Nanobody substitutions against the small subunit of exodeoxyribonuclease VII

A lone tryptophan, set in a helix among aromatic and charged neighbours, was the most distinctive residue of the site examined here. The target was the small subunit of exodeoxyribonuclease VII from a Clostridiaceae bacterium, and the binder was a 116-residue nanobody. Every structure and outcome below was computed, and none came from a binding measurement.

Target sequence: MKKEKSKLEELIIDKEPESFQKALDEIAKIVDELESTQNDLERSVKLFKRGSFLNKWAEAYLNEMEEEIKKITDSEV

Starting nanobody: QVQLVESGGGLVRTGGSLRLSCAASGSGIGRYARKWYRQAPGLQREWIATIFSTGSTVYASSVEGRFTGSRENEETVYLYLNNLEPEDTAVYYCEVPNPKTGVSYWGQGTQVTVSS

Residues are numbered sequentially along each chain, not by an antibody scheme. Every substitution was in the nanobody, and each mutant was compared with the parent, meaning the best design up to that point. The starting design could not be placed reliably on the target, so its contacts were unknown.

1. The first mutant combined Lys35→Tyr in CDR1 with Phe52→His and Thr54→Glu in CDR2, two of the nanobody's binding loops. Predicted affinity fell. The mutant's placement was also uncertain, and no one substitution could be blamed.

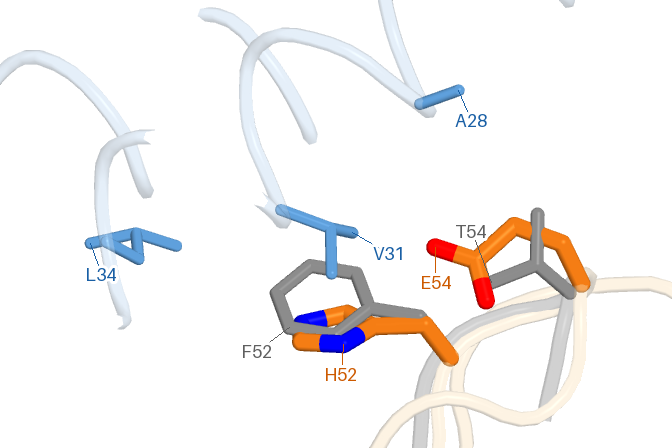
Phe52→His and Thr54→Glu near target Ala28, Val31 and Leu34, with the parent overlaid on the mutant's pose (old side chains gray, new ones orange, target residues blue). Dashes in these pictures mark polar contacts in a single prediction; the discussion ignores those that don't recur across predictions.

2. Lys35→Asn, on its own, replaced a long, positively charged side chain with a short neutral amide. Computed binding went down. No dependable pose emerged, but the lysine's charge or reach may have mattered.

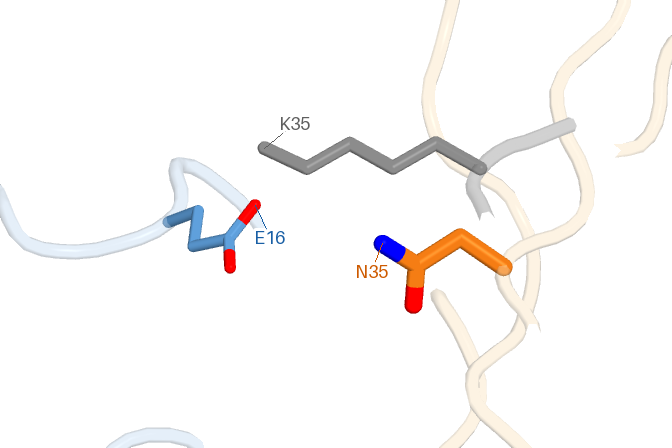
Lys35→Asn beside target Glu16.

3. In CDR2, Tyr59→Val exchanged an aromatic ring of unknown contacts for a small branched group. This was predicted to be harmless, though no help either. The ring seemed dispensable, and the parent was kept.

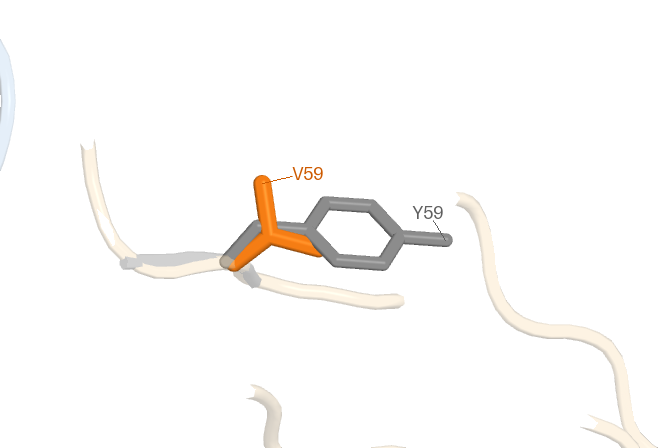
Lys-free close-up of Tyr59→Val, with no target residue near enough to draw.

4. Lys35→Tyr was paired with Ser53→His in CDR2, putting rings at both positions. Predicted affinity decreased, and the binding mode stayed unresolved. Losing the lysine might have been enough, so the histidine could not be judged.

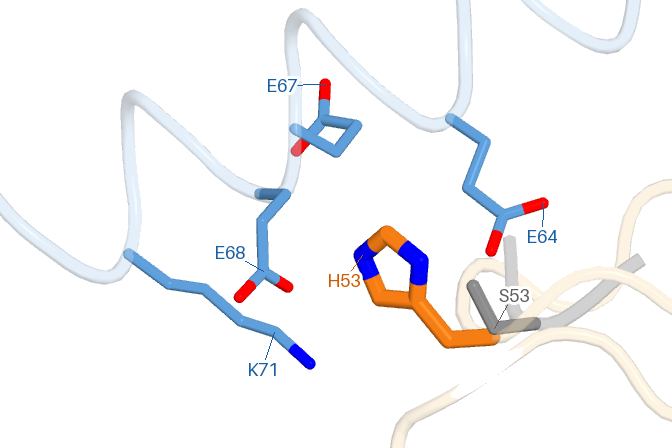
Ser53→His near target Glu64, Glu67, Glu68 and Lys71.

5. Ser53→Asp, Val58→Asp and Tyr59→Trp gave CDR2 two negative charges and a larger ring. Together they were predicted to be harmful. Repulsion from the glutamate-rich target was one possibility, with no trustworthy structure to confirm it.

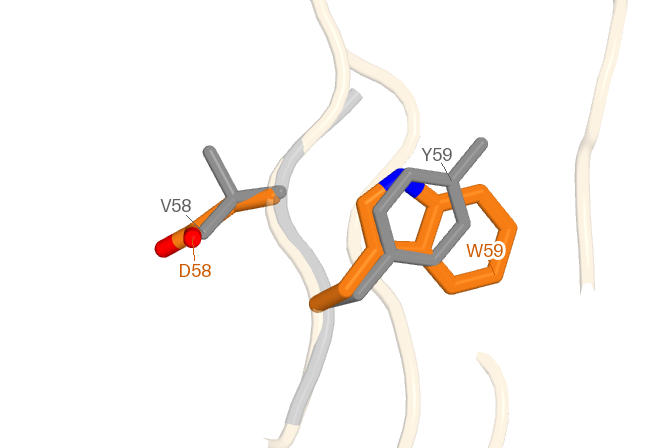
Val58→Asp and Tyr59→Trp, with the parent overlaid and no target residue close by.

6. Phe52→Leu kept this CDR2 position hydrophobic while removing its ring. Computed binding dropped. The contacts remained unknown, but the result suggested that the size or flat face of phenylalanine counted for more than greasiness alone.

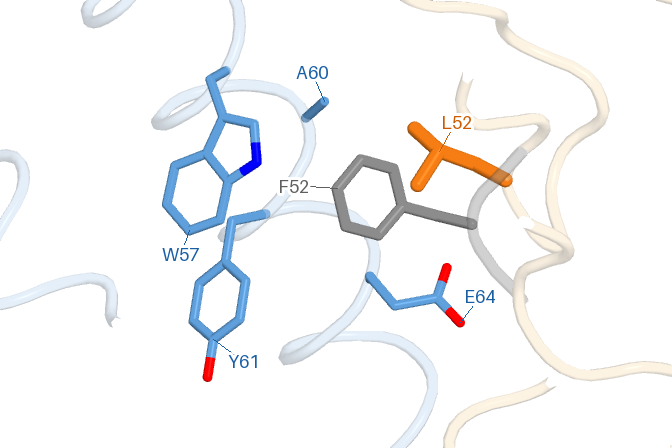
Phe52→Leu among target Trp57, Ala60, Tyr61 and Glu64.

7. Lys35→Ala trimmed the CDR1 lysine to a methyl group. Predicted affinity fell, again without a settled pose. Both asparagine and alanine had now done worse there, pointing to a role for the long, charged side chain.

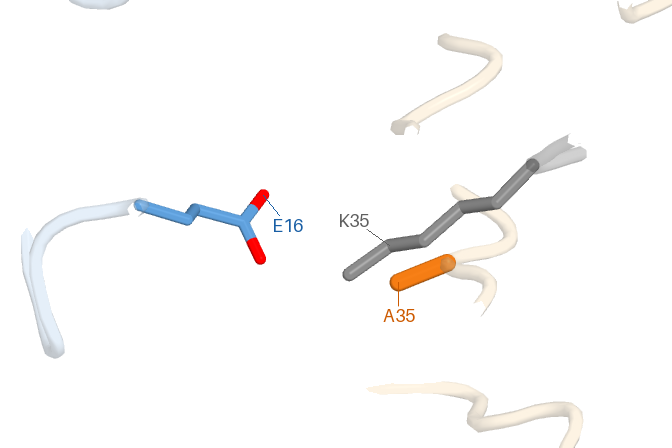
Lys35→Ala beside target Glu16.

8. Val58→Ser put a small polar group in place of a hydrophobic one in CDR2. The substitution was predicted to be harmful. A loss of nonpolar packing was plausible, although the model was too uncertain to show it.

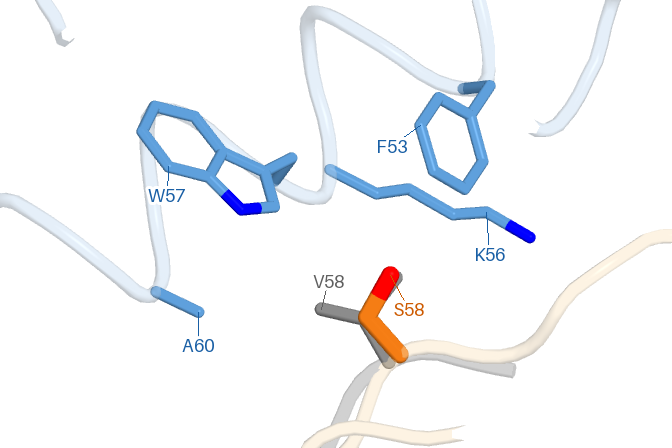
Val58→Ser near target Phe53, Lys56, Trp57 and Ala60.

9. Phe52→Val and Ser53→Phe effectively moved the aromatic ring one step along CDR2. Down went computed binding, with the nanobody still not firmly placed. A ring next door apparently could not stand in for the original.

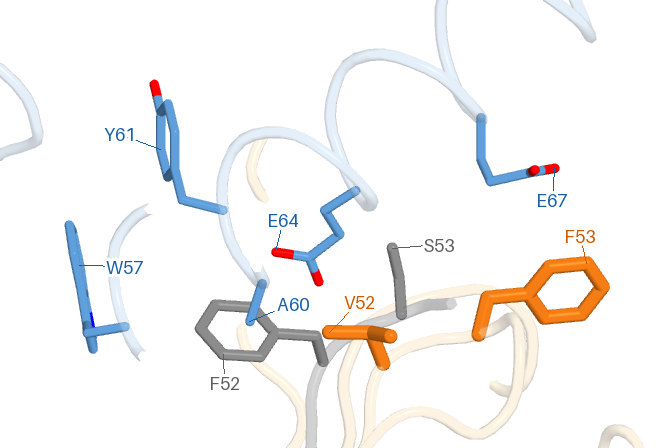
Phe52→Val and Ser53→Phe near target Trp57, Ala60, Tyr61, Glu64 and Glu67.

10. Thr50→Glu and Tyr59→Asp introduced two carboxylates into CDR2. Predicted affinity decreased. As in mutant 5, added negative charge may have suited the acidic target poorly, but no reliable contacts supported that reading.

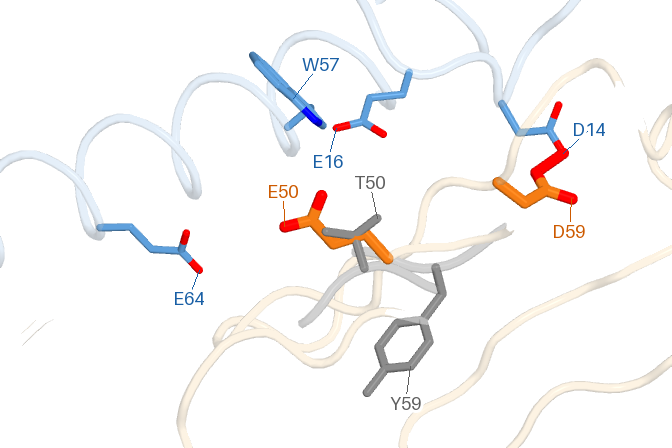
Thr50→Glu and Tyr59→Asp with target Asp14, Glu16, Trp57 and Glu64.

11. Lys35→Tyr, Phe52→Arg and Tyr59→Trp shifted a positive charge from CDR1 to CDR2 and added aromatic bulk. The combination was predicted to be harmful and left the pose in doubt. It had removed two residues that already looked useful.

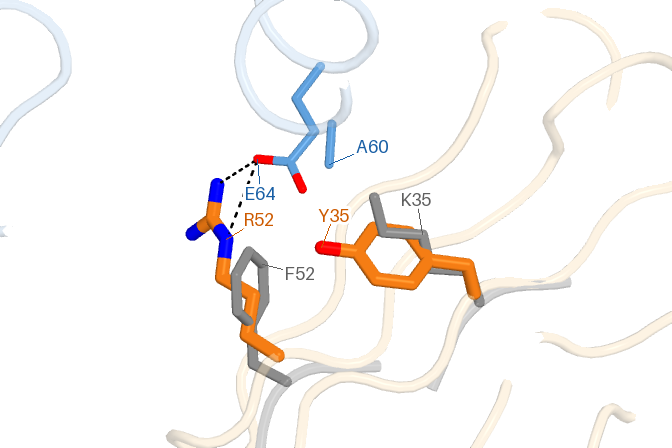
Phe52→Arg and Lys35→Tyr near target Ala60 and Glu64, with the parent overlaid.

12. Lys35→Asn, Phe52→Lys and Tyr59→Phe made a similar charge shift and removed the tyrosine's hydroxyl. Computed binding went down here too. Contacts offered no explanation, though the asparagine had already been unfavorable alone.

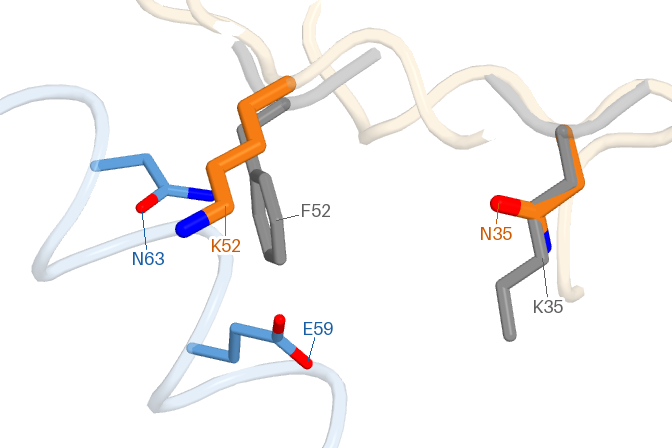
Phe52→Lys and Lys35→Asn near target Glu59 and Asn63, with the parent overlaid.

13. Phe52→Gly stripped away the ring, while Ser56→Glu added an acid further along CDR2. Predicted affinity fell. With no credible pose, the missing ring, a looser backbone and the new charge all remained possible causes.

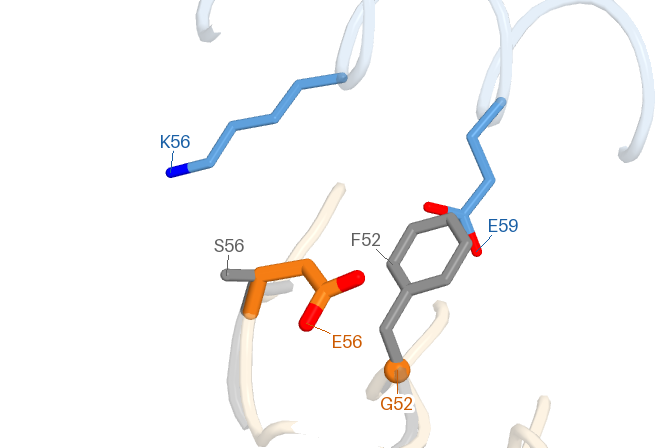
Phe52→Gly and Ser56→Glu near target Lys56 and Glu59, with the parent overlaid.

14. This mutant carried Lys35→His, Thr50→Asn and Ser56→Leu, the last making CDR2 more hydrophobic. The set was predicted to be harmful, and its placement was ambiguous. Any effect of the leucine could have been masked by the other substitutions.

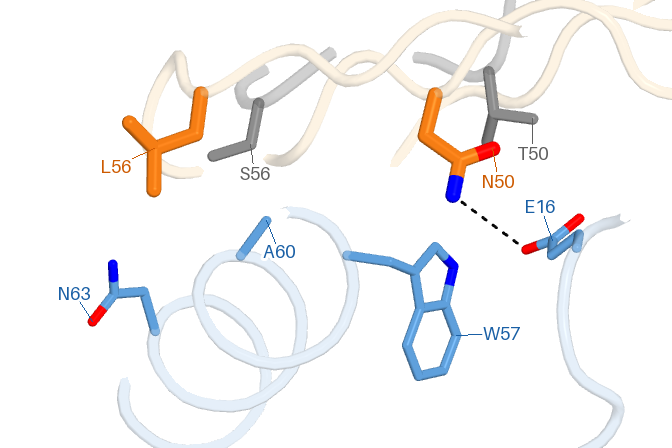
Ser56→Leu and Thr50→Asn near target Glu16, Trp57, Ala60 and Asn63.

15. Phe52→Asp alone replaced the ring with a short acid. Predicted affinity decreased. Although the structure was again unreliable, both a hydrophobic and a charged replacement had now done worse in isolation, strengthening the case for phenylalanine.

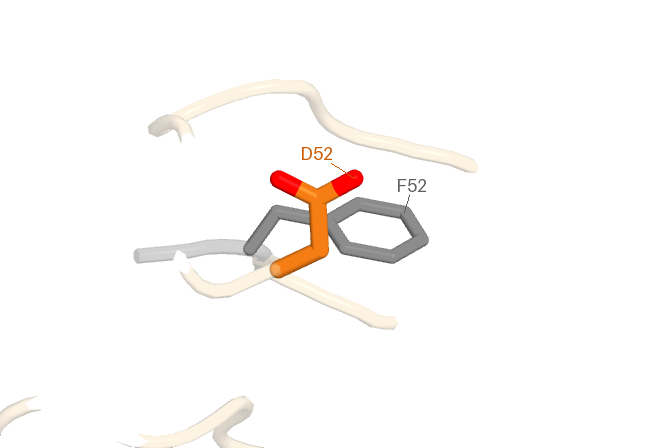
Phe52→Asp, with the parent overlaid and no target residue within drawing range.

16. Ser56→Arg and Val58→Asn placed a long cation and a polar amide in CDR2. Computed binding declined, with no clear docking position. The result echoed the earlier loss of the valine and said little about the arginine.

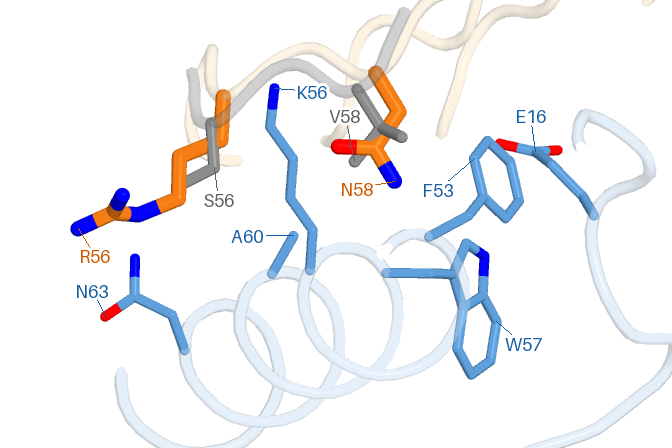
Val58→Asn and Ser56→Arg near target Glu16, Phe53, Lys56, Trp57, Ala60 and Asn63.

17. Ser56→Ile exchanged a small hydroxyl-bearing residue, whose contacts were unknown, for a branched hydrophobic one. Predicted affinity rose, and this mutant became the parent. The nanobody now had a defined pose, with Ile56 resting against target Ala60 and Asn63. A small alanine leaves room on a helix surface, and isoleucine probably covered that patch better than serine could. Leucine, glutamate and arginine had been tried there only alongside other substitutions, so they could not be ranked against it.

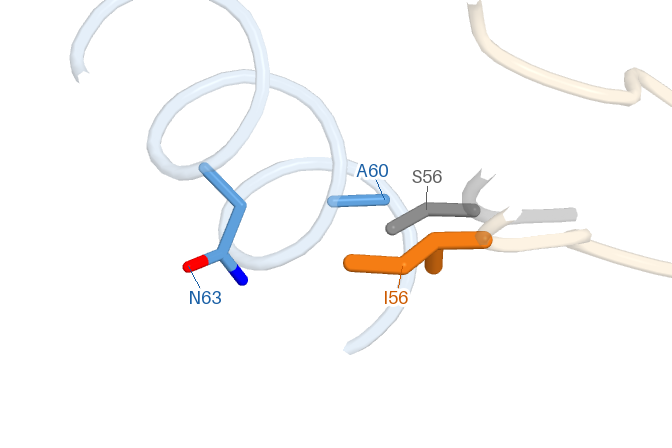
Ser56→Ile against target Ala60 and Asn63.

18. Ala33→Trp in CDR1 was combined with Thr54→Met and Tyr59→Gly in CDR2. In the parent, Ala33 had no consistent target contact, Thr54 lay against target Glu64 and Glu67, and Tyr59 only grazed target Phe53. Computed binding went up sharply, and all three substitutions were carried forward. The new Trp33 packed against target Trp57 and Tyr61. Met54 kept the threonine's partners, reached on to target Glu68 and Lys71, and made a backbone hydrogen bond with target Glu64. Gly59 made one with target Lys56. Elsewhere, the binder's Ile56 gained target Glu64 and Glu67, while its Val58 traded target Phe53 for Lys56. The tryptophan probably buried aromatic surface, the methionine could lie along the nonpolar stems of charged side chains, and the glycine may have let the backbone approach. Their individual shares could not be separated.

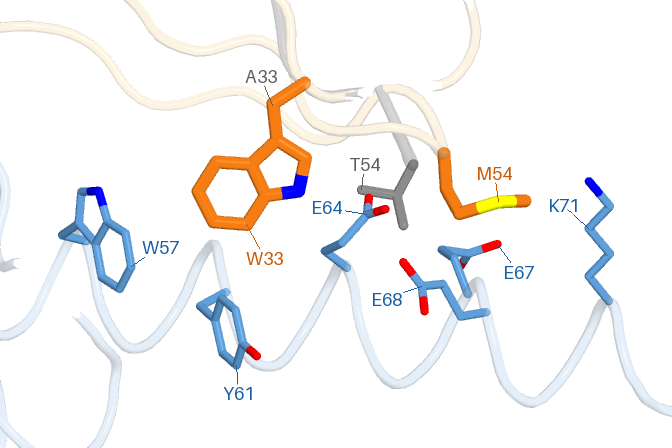
Thr54→Met and Ala33→Trp with target Trp57, Tyr61, Glu64, Glu67, Glu68 and Lys71, with the parent overlaid.

19. Pro97→Ala and Asn98→Asp altered two CDR3 residues, neither of which had touched the target consistently. The pair was predicted to be helpful and was kept. The new residues made no lasting target contact either, but the binder's Lys35 now lay against target Glu16. A change in CDR3 shape may have repositioned the lysine, though the contacts did not reveal how, or which substitution mattered.

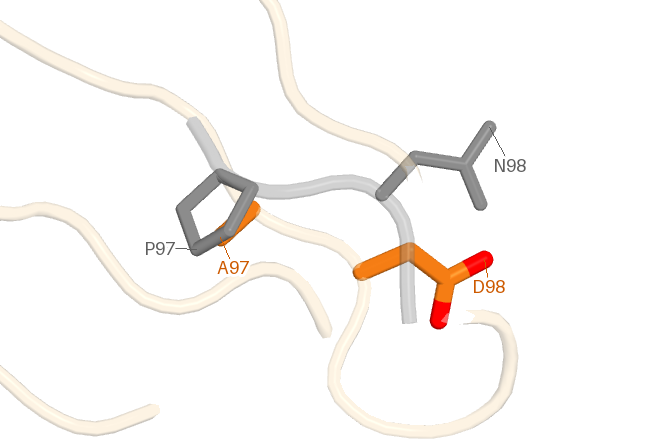
Pro97→Ala and Asn98→Asp, with no target residue close enough to show.

Mutant 19 was the best design overall, with predicted binding far above that of the start and a confidently modelled interface. It carried Ala33→Trp, Thr54→Met, Ser56→Ile, Tyr59→Gly, Pro97→Ala and Asn98→Asp.

Final nanobody: QVQLVESGGGLVRTGGSLRLSCAASGSGIGRYWRKWYRQAPGLQREWIATIFSMGITVGASSVEGRFTGSRENEETVYLYLNNLEPEDTAVYYCEVADPKTGVSYWGQGTQVTVSS

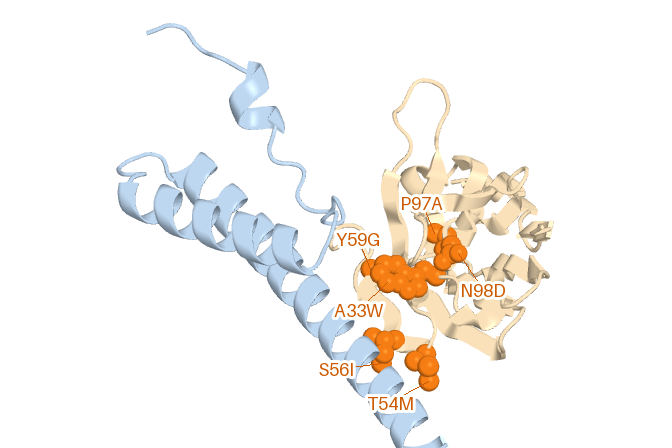
The final complex, with the target pale blue, the binder pale orange and side chains that differ from the start shown as orange spheres.

On the target's helix, the predictions favored aromatic and hydrophobic side chains, supplied mostly by CDR2. The binder's Phe52 sat against target Trp57, Ala60, Tyr61 and Glu64, with its Trp33 also on Tyr61. Branched Ile56 and Val58 flanked target Ala60, and the long Met54 stretched from target Glu64 to Lys71. The backbone at binder positions 53 and 54 hydrogen-bonded to target Glu64.

At the target's acidic loop, they favored a positive charge and hydrogen-bond donors. Target Glu16 formed a salt bridge with the binder's Lys35 and hydrogen bonds with its Thr50 and Trp47, the latter also touching target Phe53. Framework residues Ala60, Ser61 and Ser62 of the binder met target Asp14, and the binder's Glu64 paired with target Lys56, although no framework position was varied.

The predictions argued against replacing the binder's Lys35 or Phe52, making its position 58 polar, or adding acids to CDR2, though that last warning rested mostly on combined substitutions. All three came from mutants with uncertain poses, but they were broadly consistent with the final interface.